# Shaping a minibinder against a RusA-like resolvase

The target is a Holliday junction resolvase RusA-like endonuclease from Microbacteriaceae: MTLLNEQHQTPGGEFVTVLHFDYPRPPVTANQRLHWAHKAKLTRSVRDATAKLAHRIPELGKCRVELTWFVTTKARRDADNIVPTLKAMCDGLVDAGVVTDDTPDLMVKVMPVIEYVKGGIAHMELRIEKIE

The starting design is a minibinder of 64 residues: QNFFPYGYMWNIAEAYPPDKPPEPGKMKEVSFFLFRDGKVEEKILTVPADATYEDLYAIGEANF

Backbone model:
């Protein structure tokens, strides 16, 4: 099967993959008022989904990851609140073998970004870039 | 319309080279994943290299 991630190295560059999630809202947030078992279930679901989406990404050695939440309204939102979703996604990348562990020497996690898209579809994207 | 409740998920995974815009008229292969009823179905589809998320979402709906 053809891998979804970039199979061809560009002449100038590092390997970049973007995973698109149909998550109009973050599944797990820091400010949720959920029972711990329900939050654990959502966290596991995000982790497992990410591992599936990432199964064609080769081992990168070291990567940088950036989560972007695309929103269709300008309501106030704090990027800190979606970090638990990013954490679950990073665990999924480890499960898929993209990196061997999510320690800082192997995975650089960028603060999540919230981006307004007028007239678009609210969703989330995880950008994974090989570094070094 | 989004109807991805718990247990259903429409996820799209793709990759492309850094720092270059896609060339118009070029095609790429993208894996589409449908999460439904605790199962995942994957199809590899050929799409325009410059497809937006909205384009990809529409392609996914037409093929699942």
């Amino acid at each position: 099967m053809t891998l979804l991630n970039e199979q061809h190295q560009t002449p100038g560059g590092e390997f970049v993959t973007v995973l698109h999630f149909d998550y109009p809202r973050p599944p797990v947030t820091a400010n949720q008022r959920l029972h711990w078992a329900h939050k654990a279930k959502l966290t596991r679901s995000v982790r497992d989904a990410t591992a599936k989406l990432a199964h064609r990404i080769p081992e990168l050695g070291k990567c940088r990851v950036e989560l972007t939440w695309f929103v269709t309204t300008k309501a106030r939102r704090d990027a800190d609140n979606i970090v638990p979703t990013l954490k679950a996604m990073c665990d999924g990348l480890v499960d898929a073998g993209v990196v061997t562990d999510d320690t800082p020497d192997l995975m650089v996690k960028v603060m999540p970004v919230i981006e307004y898209v007028k007239g678009g579809i609210a969703h989330m994207e995880l950008r994974i870039e090989k570094i070094e | 319309q989004n109807f991805f409740p718990y247990g259903y998920m429409w996820n799209i995974a793709e990759a492309y080279p850094p720092d270059k815009p896609p060339e118009p008229g070029k095609m790429k292969e993208v894996s589409f994943f449908l999460f439904r009823d605790g199962k995942v179905e994957e199809k590899i589809l050929t799409v325009p290299a410059d497809a937006t998320y909205e384009d990809l979402y529409a392609i996914g709906e037409a093929n699942f």

The binder's first strand pairs with a target strand carrying Val18 and His20. Its second and third strands cover the target helix around Lys52 and Leu53, and its own helix rests near the target's Ile121. All structures and outcomes here come from computation rather than experiment. Each trial mutates the best design so far and is compared with it.

## The face of the binder's sheet

Is complex formation favoured or disfavoured by changing the binder's Phe33 to Arg? Strongly disfavoured, the prediction says. Phe33, in the second strand, lies against the target's Lys52, Leu53 and His55. The variant cannot be placed reliably on the target, so its contacts are unknown, but a flexible, charged side chain is probably a poor substitute for a ring covering leucine.

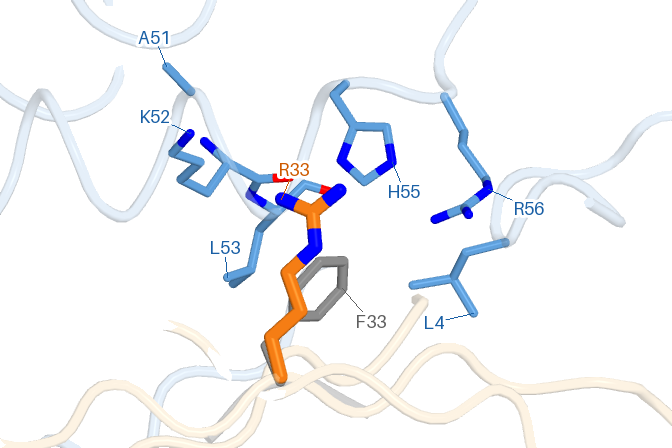
Phe33 (gray) to Arg (orange), overlaid on the earlier pose, with target residues including Lys52, Leu53 and His55 in blue. Only one of the repeated predictions is pictured each time, with dashes for its possible hydrogen bonds; some don't hold up in repeat predictions, and the text doesn't count them.

With Ala13 changed to Asn, does the binder become less sticky toward the target? Yes, it is predicted to be less sticky. The methyl group of this first-strand alanine meets the target's Leu53. No dependable arrangement emerges for the variant, though we can suspect that a larger, polar amide fits badly against that leucine.

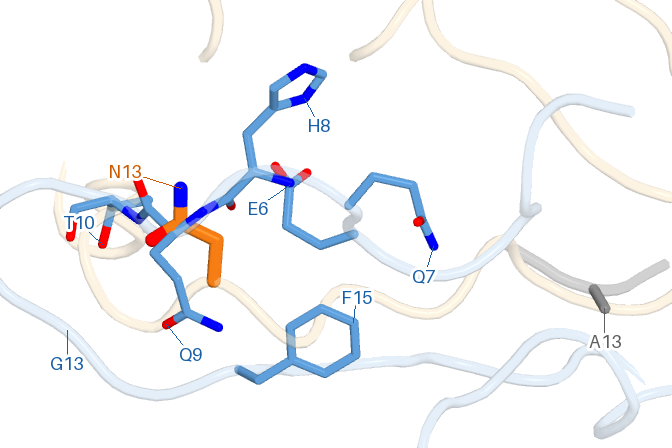
Ala13 to Asn, overlaid on the earlier pose, with the target's Gln7, His8 and Phe15.

Would Tyr6 to Ile together with Glu42 to Asn make the binder hold the target any differently? Yes, far more weakly in the prediction. The binder's Tyr6 sits in a loop with no lasting target contact, while its third-strand Glu42 forms a salt bridge with the target's Arg56. Losing that charge pair is the natural suspect, but the mutations come together and the variant's placement is uncertain.

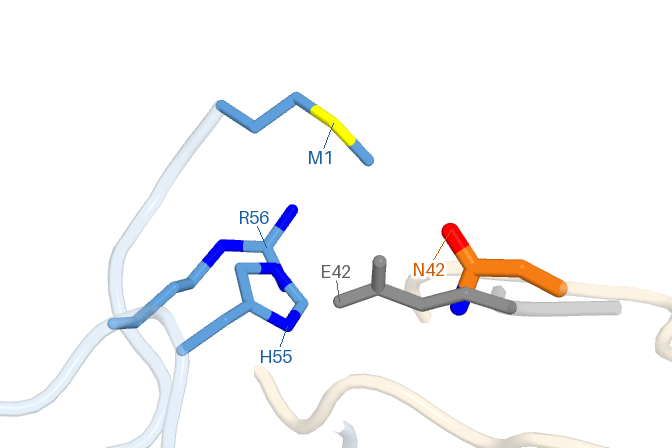
Glu42 to Asn, overlaid on the earlier pose, with the target's Met1, His55 and Arg56.

## Along the paired strands

Does changing the binder's Pro18 to Lys favour or disfavour the complex? It favours the modelled complex, and this becomes the best design so far. Proline, in the loop after the first strand, only grazes the target's Arg127. With lysine the binder shifts its position, and the new residue makes a backbone hydrogen bond with the target's Glu14, lies against its Val16 and forms a salt bridge with its Glu129. Lysine offers a backbone NH and a positive charge, both missing from proline, and either may contribute.

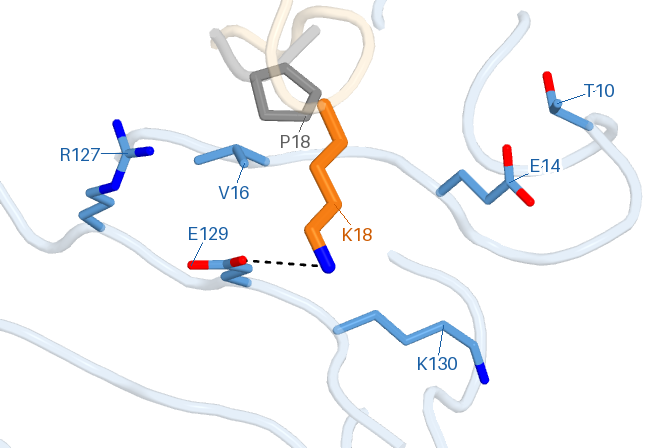
Pro18 to Lys, with the target's Glu14, Val16, Arg127 and Glu129.

Is the binder less sticky with Asn11 changed to Gln and Pro17 to Thr, both in its first strand? No, its predicted grip is about the same, and neither is kept. Gln11 still touches the target's Phe21 and Leu53 but lacks asparagine's hydrogen bond to the backbone of target Asp22. Position 17 stays marginal: proline brushes the target's Glu14 and Phe15, threonine only the former.

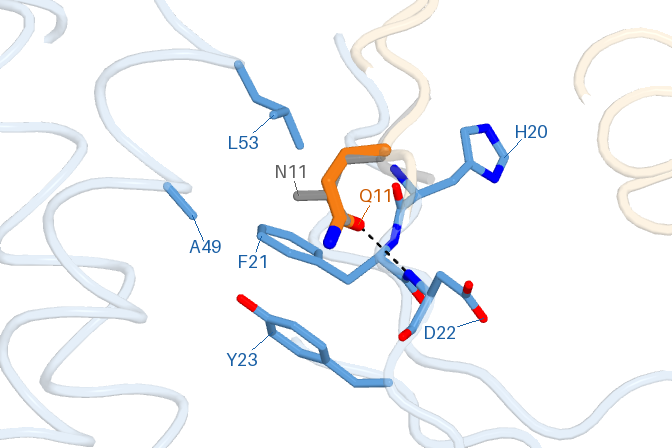
Asn11 to Gln, with the target's Phe21, Asp22 and Leu53.

Would changing the binder's Tyr16 to Val and Glu54 to Ala alter binding? Yes, it is computed to be stronger, and both mutations are carried forward. The new valine keeps the backbone hydrogen bond with the target's Val16 and the contact with its Val18, though it no longer nestles against the former. In the binder's helix, Ala54 still touches the target's Ile121 but gives up a hydrogen bond to its backbone. The binder's Phe35 and Val40 also lose touch with the target's Lys52.

These losses do not explain a gain. Valine's preference for strands and alanine's for helices might, but we cannot credit either mutation alone.

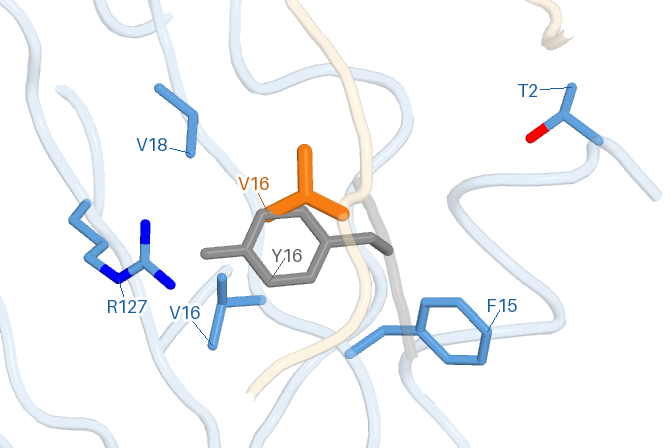
Tyr16 to Val, with the target's Phe15, Val16 and Val18.

Is the complex helped or hindered by changing the binder's Asn11 to Thr? Hindered, according to the prediction. Threonine keeps contact with the target's Leu53 and adds its Phe21, and the binder's Phe35 regains the target's Lys52, but the hydrogen bond to the backbone of target Asp22 disappears. The Gln11 variant also lacks that bond without an evident cost, so threonine's short, branched shape may be part of the trouble.

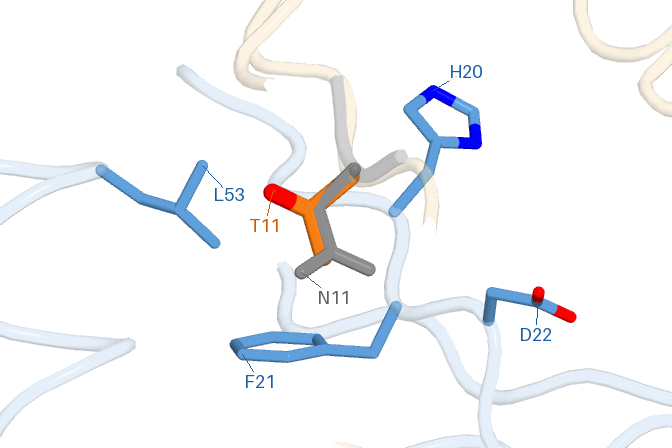
Asn11 to Thr, with the target's His20, Phe21, Asp22 and Leu53.

## Beside the target's helices

Does the binder lose stickiness with Tyr8 changed to Trp and Glu42 to Asp? Yes, it is expected to. In a binder loop, Tyr8 skims the target's Asp22, and tryptophan finds no lasting partner. Glu42 has a hydrogen bond to the target's His55 and a salt bridge with its Arg56, whereas aspartate scarcely reaches that arginine. The charge is unchanged, so reach probably matters, although Trp8 may share the blame. Renewed contacts from the binder's Phe35 and Val40 to the target's Lys52 do not compensate.

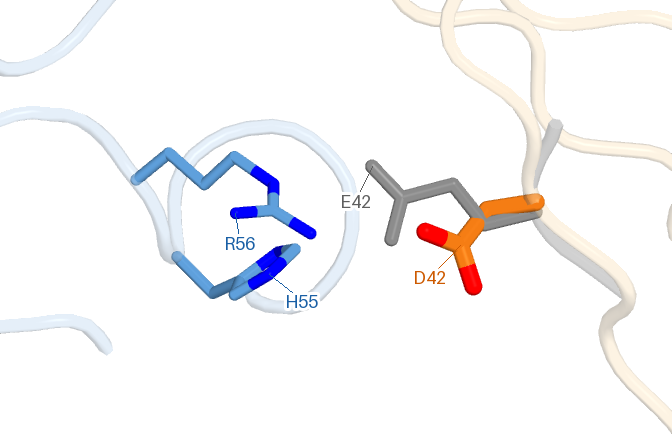
Glu42 to Asp, with the target's His55 and Arg56.

Is complex formation favoured or disfavoured when the binder's Phe35 goes to Met? Disfavoured, in the calculation. From the second strand, the ring covers the target's Ala49 and Leu53. Methionine touches both and the target's Lys52 too, so the contacts alone do not explain the loss. A broad, rigid ring may simply fit this helix surface better than a flexible chain.

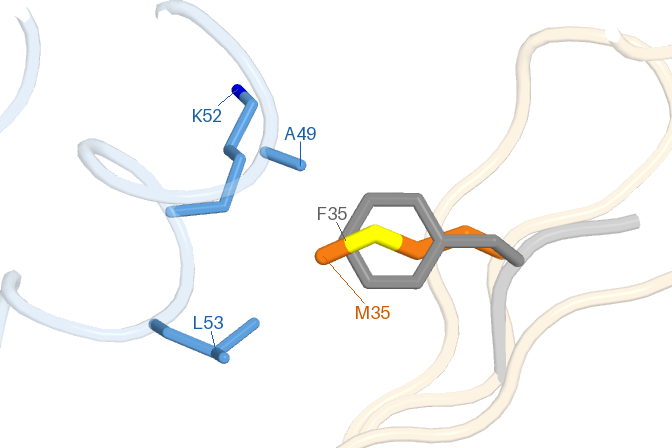
Phe35 to Met, with the target's Ala49, Lys52 and Leu53.

## The flanks of the interface

Would Glu29 to Leu, in the binder's second strand, make any difference to binding? Essentially none is predicted. Glutamate hardly meets the target's Leu3, while leucine settles against its Leu4 and His8. Those residues lie near the start of the target chain, where added contact may be worth little.

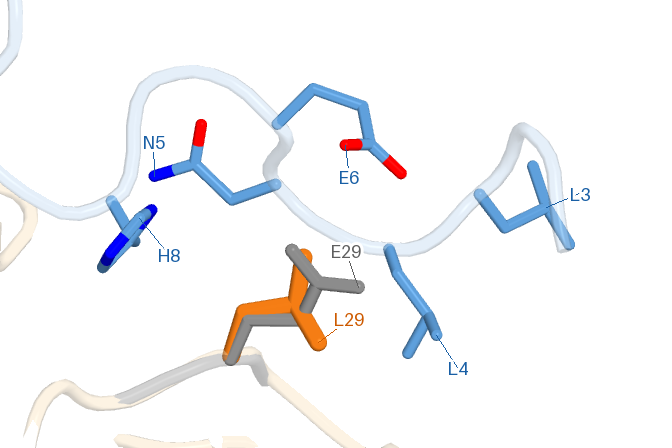
Glu29 to Leu, with the target's Leu3, Leu4 and His8.

With Tyr57 changed to Trp in its helix, is the binder less sticky? No, it is modelled as about equally sticky. Tyrosine rests against the target's Asp22 and Ile121, and tryptophan retains only the isoleucine. The larger ring brings no apparent advantage.

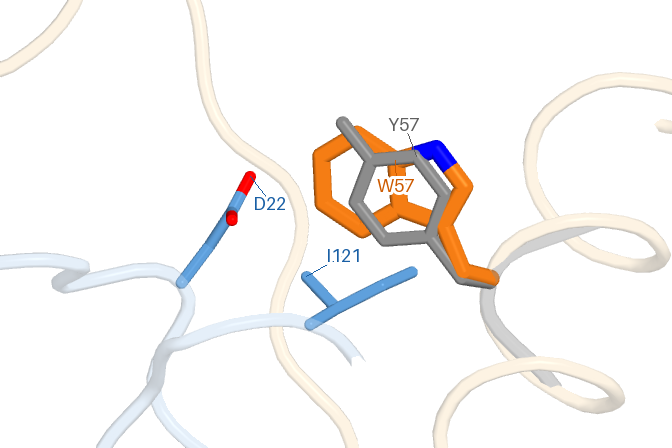
Tyr57 to Trp, with the target's Asp22 and Ile121.

And does Tyr57 to His favour or disfavour the complex? Neither, as computed. Histidine likewise keeps the target's Ile121 and lets go of its Asp22. This binder position seems to tolerate rings of quite different size and polarity.

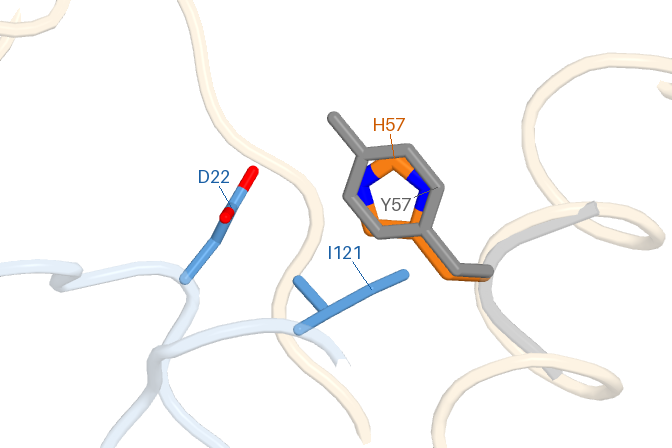
Tyr57 to His, with the target's Asp22 and Ile121.

Would the binder hold on any differently with Glu29 changed to Val? No, predicted binding hardly moves. A faint contact with the target's Leu3 gives way to faint ones with its Thr2, Leu4 and Gln7, while the binder's Val40 regains the target's Lys52. Neither hydrophobic replacement improves on glutamate, which stays.

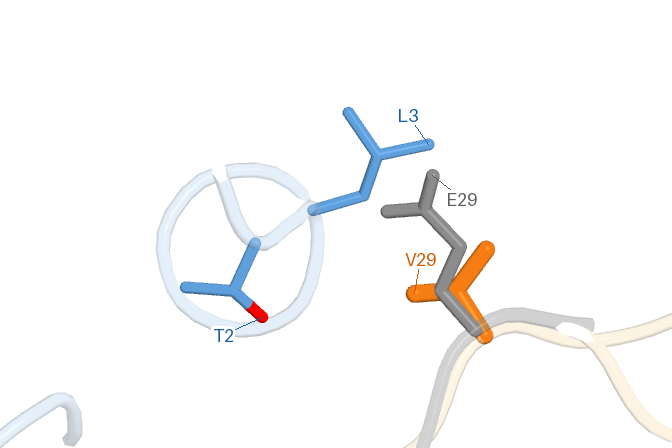
Glu29 to Val, with the target's Thr2 and Leu3.

## Across the binder's strands

Do Tyr6 to Phe and Glu14 to Met leave the binder less sticky? No, the expected stickiness is much the same. Binder position 6 still has no steady partner. Met14 preserves the backbone pairing with the target's Val18 and still leans on its His20, but loses glutamate's hydrogen bond to that histidine. Meanwhile the binder's Ile12 gains a backbone hydrogen bond to the same histidine, and its Val40 meets the target's Lys52. The changes may offset one another, or the backbone may matter most here.

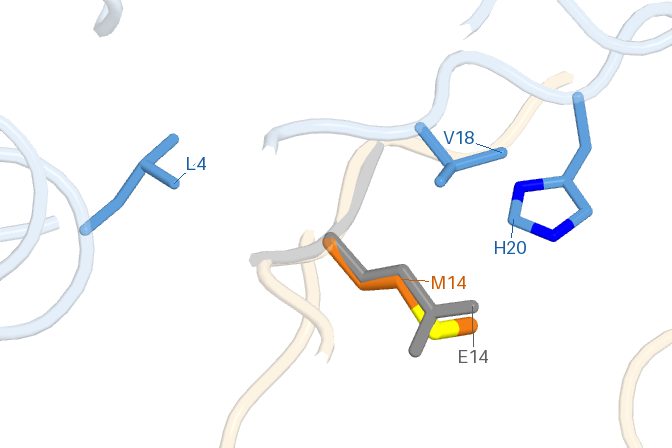
Glu14 to Met, with the target's Leu4, Val18 and His20.

Is the complex favoured or disfavoured by changing the binder's Pro17 to Ile? Neither, the prediction suggests. Both side chains sit against the target's Phe15, and one nonpolar surface apparently serves about as well as the other.

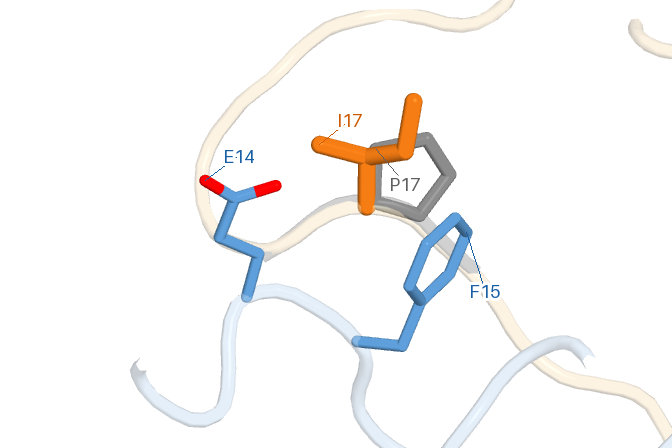
Pro17 to Ile, with the target's Glu14 and Phe15.

Would Met9 to Tyr, early in the binder's first strand, change how it binds? No, computed binding stays about level. Tyrosine turns a glancing contact with the target's Asp22 into a fuller one, and the binder's Glu29 settles against the target's Leu3. Once again, more contact need not mean a better design.

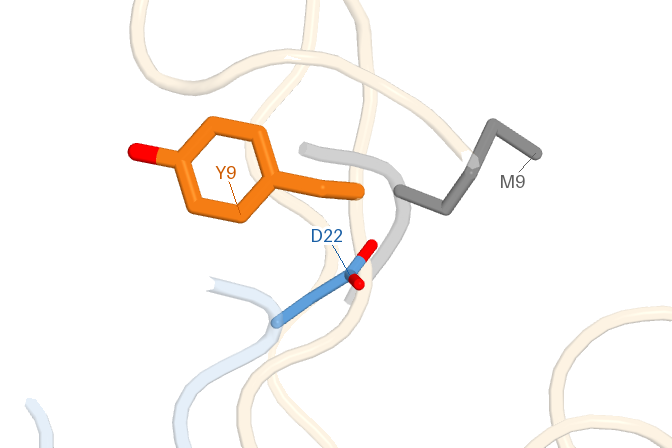
Met9 to Tyr, with the target's Asp22.

With Trp10 changed to Ile, does the binder become less sticky? No, it is predicted to be far stickier, making this the best design so far. Trp10, paired with the target's Asp22 in the starting design, by now only brushes it. Ile10 makes a backbone hydrogen bond to that residue, and the binder's Glu42 gains close contact with the target's His55. Isoleucine is branched at its beta carbon and suits strands, so it plausibly holds the backbone in a better shape for pairing.

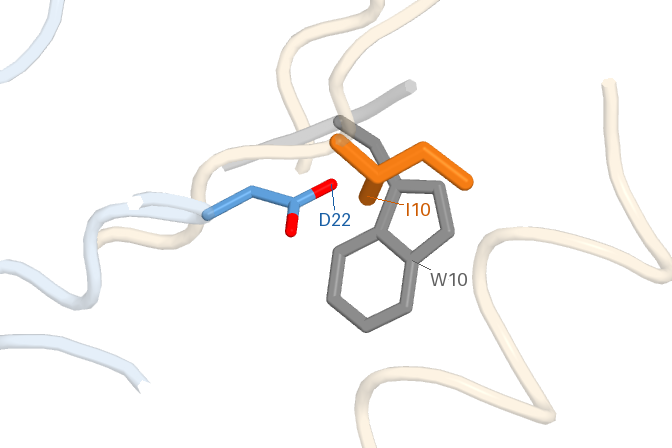
Trp10 to Ile, with the target's Asp22.

Is complex formation favoured or disfavoured by Val40 to Leu in the binder's third strand? Heavily disfavoured, in the prediction. Both residues touch the target's Lys52, but with leucine the binder shifts, and its Phe3 loses contact with the target's Tyr23 and Pro27. The longer side chain may not fit the same space, so a small local change could carry a cost elsewhere.

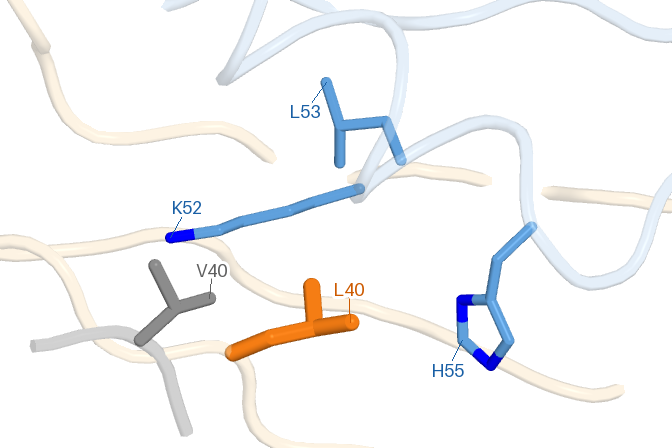
Val40 to Leu, with the target's Lys52, Leu53 and His55.

## The interface as a whole

The best design overall carries Trp10 to Ile, Tyr16 to Val, Pro18 to Lys and Glu54 to Ala. It is predicted to bind far better than the start, with a confidently modelled interface.

Its sequence is: QNFFPYGYMINIAEAVPKDKPPEPGKMKEVSFFLFRDGKVEEKILTVPADATYADLYAIGEANF

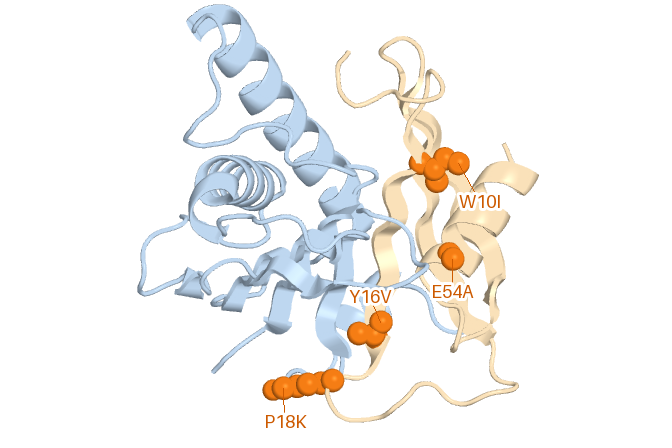
The final complex, with the target pale blue, the binder pale orange and the side chains changed from the start as orange spheres.

What, then, does this target want? The predictions favour a binder strand hydrogen-bonded along the target from its Glu14 to its Asp22. On the binder, that means isoleucine at position 10 and lysine at 18, within reach of the target's Glu129. Valine at 16 and alanine at 54 are supported as a pair.

Against the target's helix, the predictions favour keeping the binder's aromatic Phe33 and Phe35, small Ala13 and compact Val40, and probably a full-length Glu42 to reach the target's His55 and Arg56. Binder positions 9, 14, 17, 29 and 57 tolerate the replacements tried. The choices to avoid on the binder are threonine at 11, a polar amide at 13, proline at 18, arginine or methionine in place of the rings at 33 and 35 respectively, and the extra length of leucine at 40.